# A nanobody against a bacterial polymerase beta nucleotidyltransferase domain

The starting design is a 113-residue nanobody directed at a bacterial protein containing a polymerase beta nucleotidyltransferase domain.

Target sequence: MVIADPHLDEIVRLLKGYEPERIILFGSRARGDADEYSDYDLIVIKRTERPFLERLRDMVPYLVAFGRTADILVYTPEEFEQMGEVGLGWMVRQEGVVLYERPQDGSAQVV

Starting nanobody: DVQLQASGGGSVQAGGSLRLSCVASQNLPSMALLGWYRQVPGSQRERVALILLDETYYAGSVEGRFTISRDNAKNSIYLQMNNLKPEDSAVYYCRASLFLGYWGQGTQVTVSS

Predicted complex (target, then binder):
């Protein structure tokens, strides 16, 4: 589902330079109960060998370039599949909105 | 949930200094992204400074004058503000982020010319 928000278009455009597999919005902006000052909460799925902390460091330039407050967390596809059924993983699976998916996930032709 | 308590604001003449403090209600993990933001009425919150582990980042307008730091033993984040200017007047907010972002209450800084 595409949410009409020009700030989401901007952060997705910035993050495409990181070459992610998927970008997922969660939190109040995904639920539709955000206000003007609410953070943009994002999960980035990326195939990478970098440790989690180094991925957070990799996101700092994108956070700095983005004009609004955001949280960006980076997980591998395997880590995302193995996210638990509680806490953050459950929250993202219940309310997450996929903003971008790398085109070679060819399943798009089915749906 | 983490609660953040910001303090240390006040009035100061231009050229003066202030030190802001922000205390967390529980341990802040070493990998938490910590920061200070500021806001004047009617505007978006402006990023002032960030710290992740030992790496710091500053807005251009404050670089060389402000220093962000953390004290893990006290679960605290600080902003040392030197050579203050009237345009630094704002409500200052601390923020901590790991999985979700948590904001502190604001503390007012007023710099008179």
């Amino acid at each position: 589902m595409v949410i009409a928000d020009p700030h989401l278009d901007e952060i997705v455009r910035l993050l495409k330079g990181y070459e992610p597999e998927r970008i997922i919005l969660f939190g109040s902006r995904a639920r539709g109960d955000a206000d003007e000052y609410s953070d943009y909460d994002l999960i980035v799925i990326k195939r990478t060998e970098r440790p989690f902390l180094e991925r957070l460091r990799d996101m700092v330039p994108y956070l700095v370039a983005f004009g609004r407050t955001a949280d960006i967390l980076v997980y591998t596809p395997e880590e995302f599949e193995q996210m638990g059924e509680v806490g953050l993983g459950w929250m993202v699976r219940q309310e997450g909105v996929v903003l971008y998916e790398r085109p070679q996930d060819g399943s798009a032709q089915v749906v | 949930d983490v609660q953040l308590q910001a303090s240390g604001g006040g009035s100061v003449q231009a050229g003066g200094s202030l030190r802001l403090s922000c205390v967390a209600s529980q341990n802040l993990p070493s990998m938490a992204l910590l920061g200070w933001y500021r806001q004047v009425p009617g505007s978006q919150r402006e990023r002032v400074a960030l710290i992740l582990l030992d790496e710091t980042y500053y807005a251009g307008s404050v670089e060389g004058r402000f220093t962000i730091s953390r004290d893990n033993a006290k679960n605290s984040i600080y902003l040392q503000m030197n050579n203050l200017k009237p345009e630094d007047s704002a409500v200052y907010y601390c923020r901590a982020s790991l999985f979700l972002g948590y904001w502190g209450q604001g503390t007012q800084v007023t710099v008179s010319s």

Residues are numbered sequentially along each chain, not by an antibody scheme. Every structure and effect on binding described here comes from computation, not experiment.

The nanobody's CDR2 lies against a helical stretch of the target, with L52, L53, E55 and Y57 covering target L53, L56, R57 and V60. CDR3 meets an acidic patch, where R95 forms salt bridges with target D39 and D71, and S97 and the G101 backbone hydrogen-bond to D71. The framework also takes part: Y37 and W103 rest on target T69, Q44 reaches target E36 and R68, and R47 meets target L63 and V64.

## 1. L to D at position 52

With L to D at position 52, in CDR2, the predicted complex appears less stable than the starting one. The leucine packs against target L56 and R57, whereas the variant cannot be placed with confidence. Aspartate might seem a partner for R57, but it probably sacrifices needed nonpolar contact. The leucine stays.

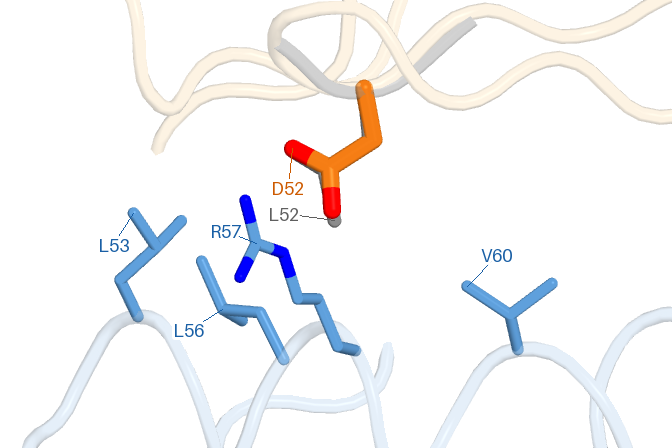
L to D at position 52, overlaid on the earlier pose near target L53, L56, R57 and V60, with the old side chain gray, the new one orange and target residues blue. In every panel, a dashed line is a polar contact in that particular model; the description keeps to bonds found in a majority of the models.

## 2. Y to N at position 57

The predicted outcome for Y to N at position 57, in CDR2, is a gain over the starting design. The tyrosine lies on target V60, while the smaller asparagine only grazes target V64. Nanobody R47 also loses its hydrogen bonds to the backbone of target L63 and V64. These losses do not explain the improvement, but the variant becomes the best design so far.

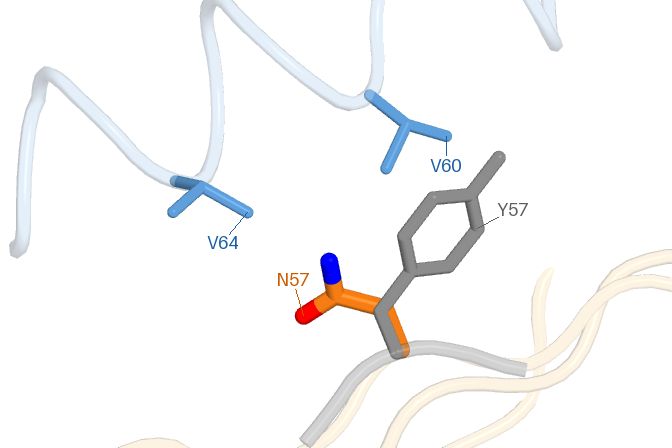
Y to N at position 57, with target V60 and V64.

## 3. L to P at position 52

Modeling places L to P at position 52 far below the best design so far. The leucine's packing on target L56 and R57 dwindles to a slight touch on R57. Proline offers little reach and constrains the backbone, so it may distort CDR2 as well. It is not kept.

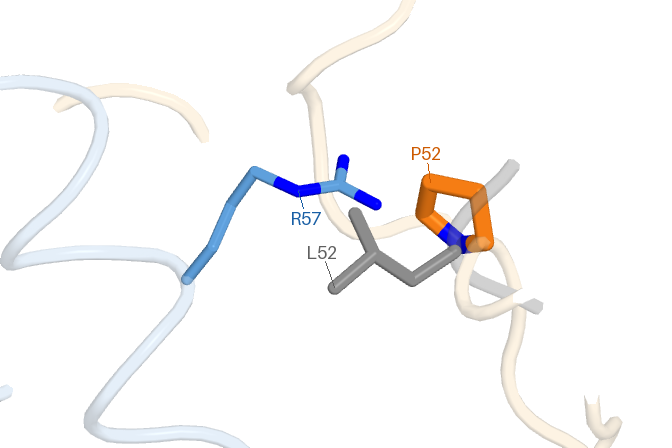
L to P at position 52 beside target R57, with the old nanobody overlaid on the new pose.

## 4. L to Y at position 53

The model suggests that, with L to Y at position 53 in CDR2, the nanobody retains its affinity. Both side chains pack against the target's own L53. An aromatic ring apparently supplies the same nonpolar contact without adding anything useful, and the leucine remains.

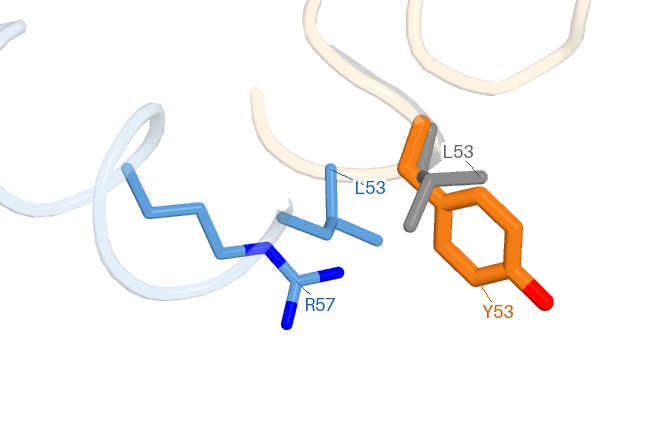
L to Y at position 53, with target L53 and R57.

## 5. R to N at position 95 and G to E at position 101

Carrying R to N at position 95 and G to E at position 101, both in CDR3, the modeled complex appears far less stable than the best design so far. Beforehand, R95 pairs with target D39 and D71, and the G101 backbone bonds to D71. Afterward, no reliable pose emerges. Removing a positive charge and adding a negative one plausibly disfavors this acidic patch, though the effects cannot be separated. Both substitutions are dropped.

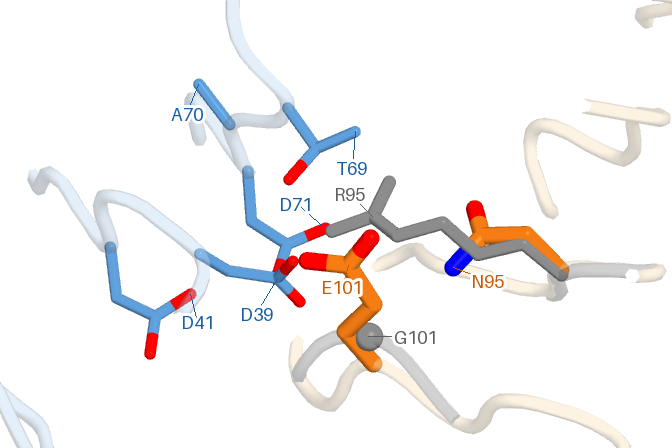
R to N at position 95 and G to E at position 101, overlaid on the earlier pose near target D39, D41, T69, A70 and D71.

## 6. L to V at position 52

The expected binding outcome for L to V at position 52 is a wash. Packing shifts from target L56 and R57 to R57 and V60. Nanobody L53 gains contact with target R57 and Q44 bonds to the backbone of target E36, while S97 loses its bond to target D71. Unlike aspartate or proline, valine seems to preserve enough nonpolar packing. The best design so far is unchanged.

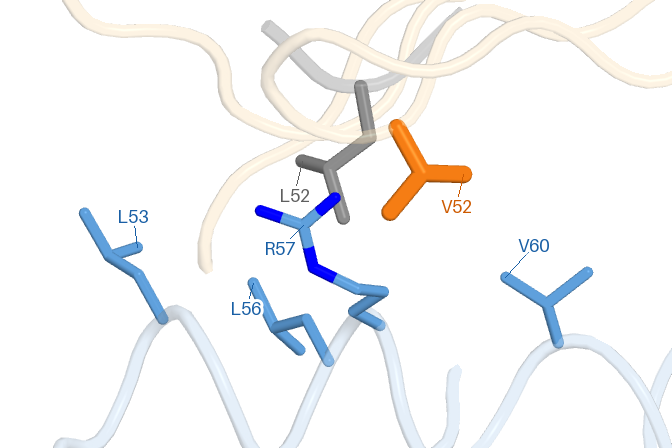
L to V at position 52, with target L53, L56, R57 and V60.

## 7. L to Y at position 100

Computation puts L to Y at position 100, in CDR3, level with the best design so far. The leucine touches target F26. The tyrosine extends to target D41 and M91 as well, and nanobody F99 picks up target L88. The wider contact brings no predicted advantage, so the substitution is left behind.

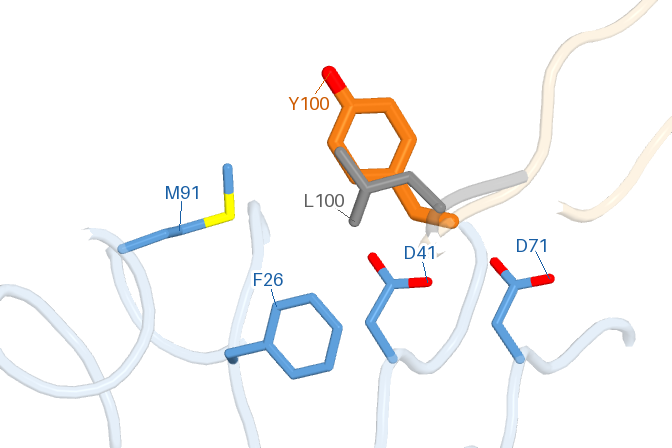
L to Y at position 100, with target F26, D41, D71 and M91.

## 8. L to V at position 50

Modeling suggests that, upon L to V at position 50 in CDR2, the nanobody loses much of its affinity. The leucine only brushes target V60, yet the valine variant has no dependable pose. So light a contact hardly explains the loss; perhaps leucine supports the shape of the binding face. It is retained.

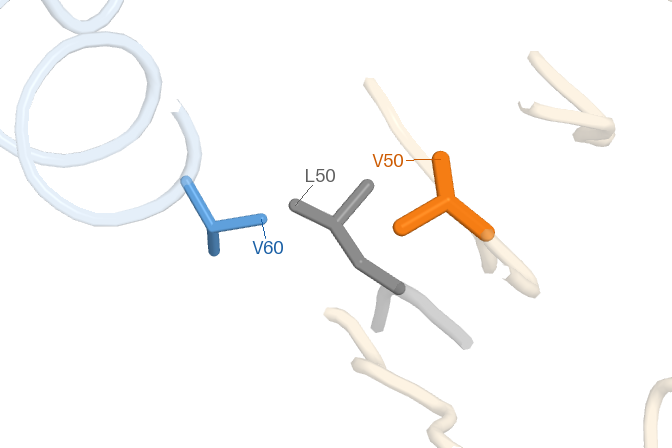
L to V at position 50, with target V60.

## 9. L to E at position 50

With L to E at position 50, the predicted complex appears much less stable than the best design so far. Again the slight contact with target V60 gives way to an uncertain placement, and the substitution is discarded. Since both a smaller nonpolar residue and a charged one fare badly, leucine's particular shape may matter.

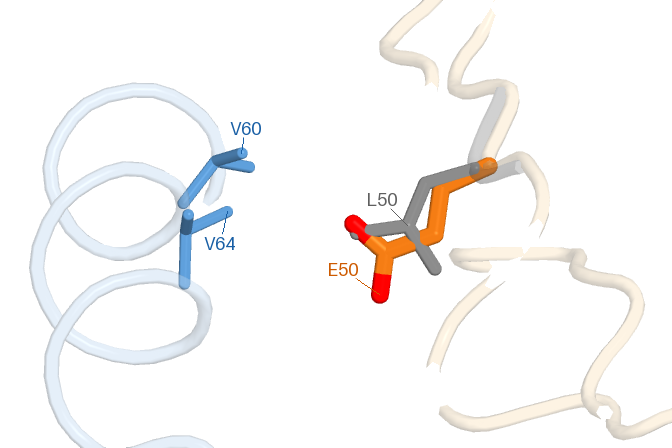
L to E at position 50, overlaid on the earlier pose near target V60 and V64.

## 10. S to A at position 97

The computed outcome for S to A at position 97, in CDR3, is a large loss. Alanine lacks the hydroxyl that bonds to target D71, and the model cannot settle on a pose. That bond may contribute, but it vanishes without penalty in variant 6, so it is unlikely to be the whole explanation. The serine stays.

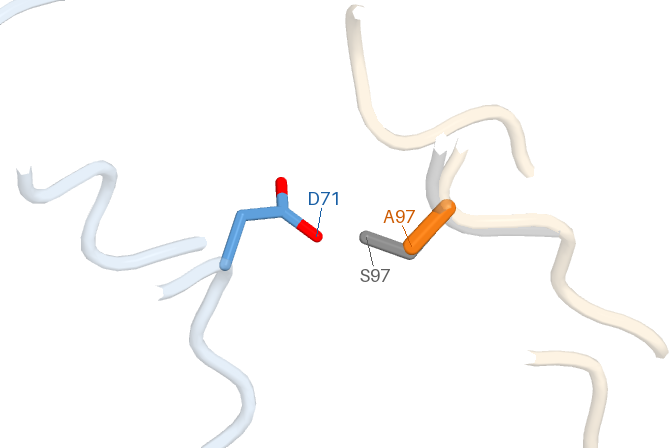
S to A at position 97, overlaid on the earlier pose near target D71.

## 11. D to E at position 54

Modeling ranks D to E at position 54, in CDR2, alongside the best design so far. The aspartate sits just within reach of target R57, and the longer glutamate makes no persistent contact. With the charge conserved and little contact at stake, an even result is understandable. The aspartate is kept.

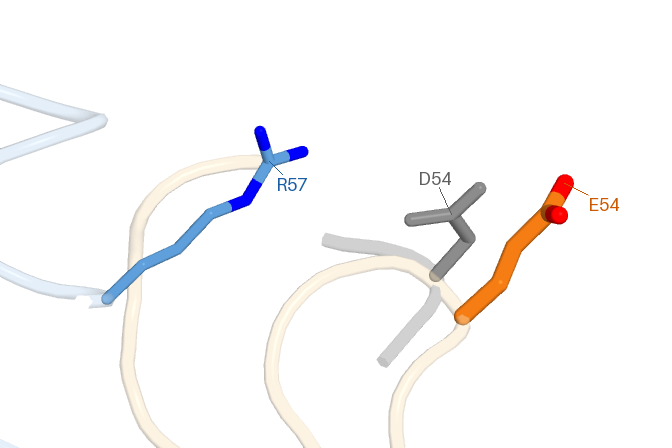
D to E at position 54, with target R57.

## 12. E to D at position 55

The model indicates that, with E to D at position 55 in CDR2, the nanobody gains affinity. The glutamate both packs against target R57 and forms a salt bridge with it, while the aspartate keeps just the bridge. A shorter side chain may lose less freedom on making the same charge pair. This variant becomes the best design so far.

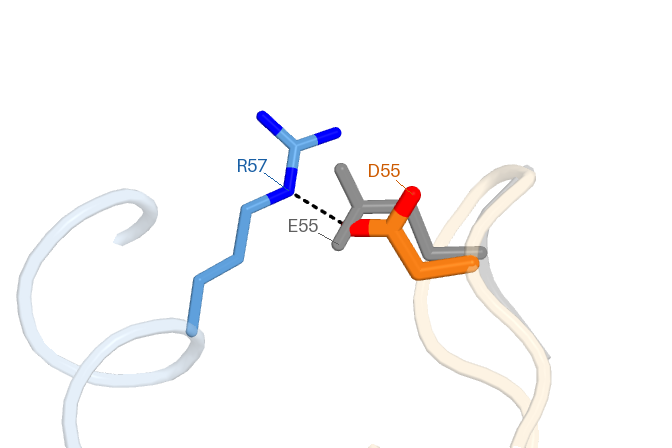
E to D at position 55, with target R57.

## 13. L to V at position 52 and G to A at position 101

Carrying L to V at position 52 and G to A at position 101, the modeled complex appears more stable than the best design so far. Position 52 trades packing on target L53, L56 and R57 for R57 and V60. At position 101, the backbone bond to target D71 yields to light contact with D39 and D71. Nanobody F99 replaces M31 against target F52.

Valine alone is neutral in variant 6, but that background differs and alanine is never tested alone, so neither can take the credit. Both are carried forward.

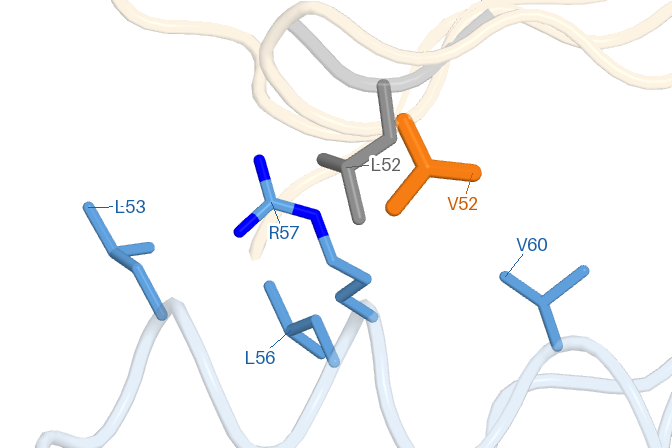
L to V at position 52, with target L53, L56, R57 and V60.

## 14. L to R at position 100

The predicted outcome for L to R at position 100 is essentially no change. In this background, neither side chain holds a lasting contact with the target. Together with the tyrosine result, this suggests a tolerant position that contributes little. The leucine remains.

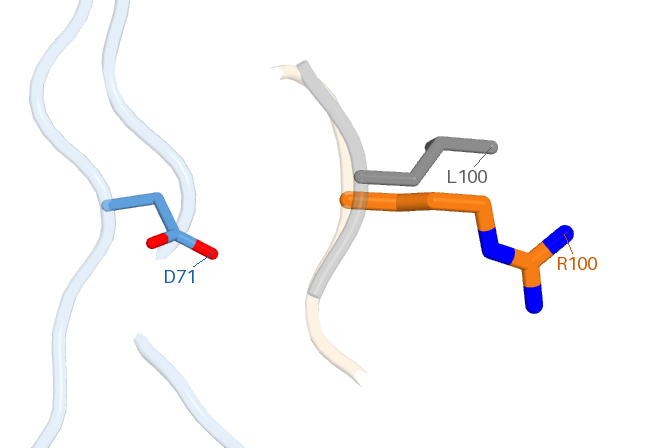
L to R at position 100, with target D71.

## 15. L to Q at position 53

Computation places L to Q at position 53 far below the best design so far. Packing on target L53 and R57 is exchanged for a hydrogen bond to R57, and nanobody V52 loses target V60. Nanobody M31 gains contact with target L53 and R95 bonds to the backbone of target A70, evidently without compensating. Because tyrosine is tolerated here, the position probably needs a substantial hydrophobic surface. Glutamine is not adopted.

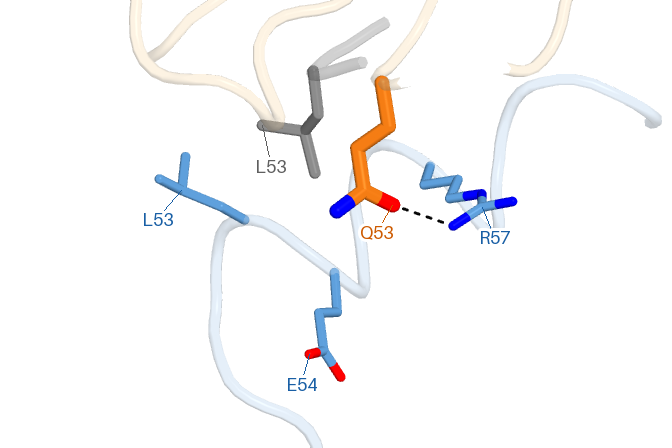
L to Q at position 53, with target L53, E54 and R57.

## 16. A to K at position 101

Modeling suggests that, upon A to K at position 101, the nanobody's affinity falls sharply. The alanine lightly touches target D39 and D71, whereas the lysine packs on D39 and forms salt bridges with D39 and D41. These attractive contacts do not explain the loss. Crowding or the cost of shedding water may outweigh them, and the alanine stays.

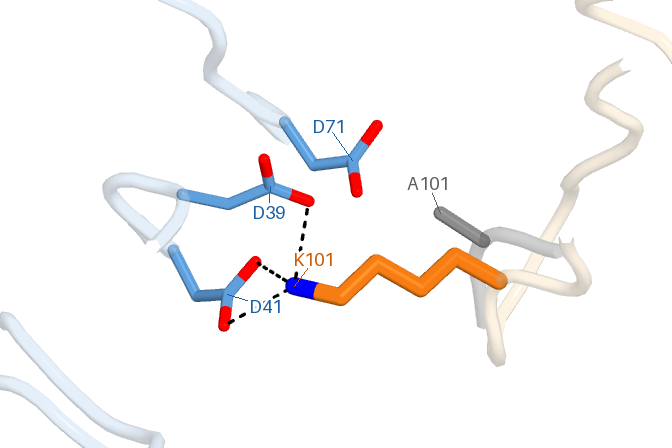
A to K at position 101, with target D39, D41 and D71.

## What the predictions favor

The best design overall is variant 13, which combines L to V at position 52, E to D at 55, Y to N at 57 and G to A at 101. It is predicted to bind far better than the starting design, with moderate confidence in the modeled interface.

Final nanobody: DVQLQASGGGSVQAGGSLRLSCVASQNLPSMALLGWYRQVPGSQRERVALIVLDDTNYAGSVEGRFTISRDNAKNSIYLQMNNLKPEDSAVYYCRASLFLAYWGQGTQVTVSS

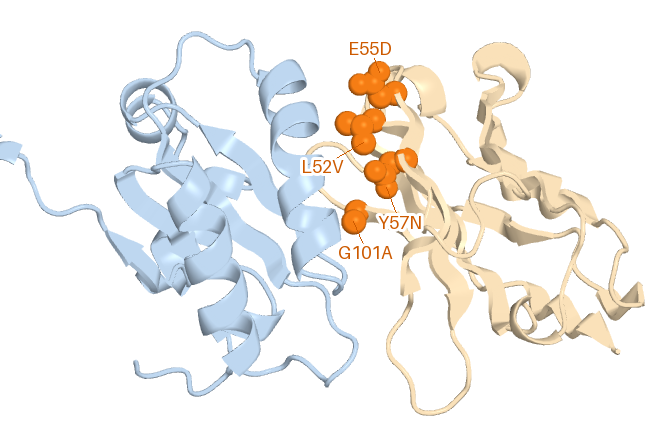
The whole final complex, with the target pale blue, the nanobody pale orange and side chains that differ from the start as orange spheres.

Against the target's helical surface, the predictions favor hydrophobic packing flanked by negative charge. Nanobody position 52 suits valine or leucine, and position 53 leucine or tyrosine. D54 and D55 both pair with target R57 in the final model, with aspartate preferred to glutamate at 55. Position 57 does better with asparagine than tyrosine.

At the acidic patch, the favored arrangement keeps nanobody R95 paired with target D39 and D71, serine at 97 and a small residue at 101. Nanobody F99 covers target F52, while framework Y37, Q44, R47 and W103 hold the stretch from target V64 to T69, though none of these is varied. Position 100 is permissive.

The predictions argue against aspartate or proline at 52, glutamine at 53, lysine at 101, and combining asparagine at 95 with glutamate at 101. They also favor leaving L50 and S97 alone, however little direct contact these residues appear to make.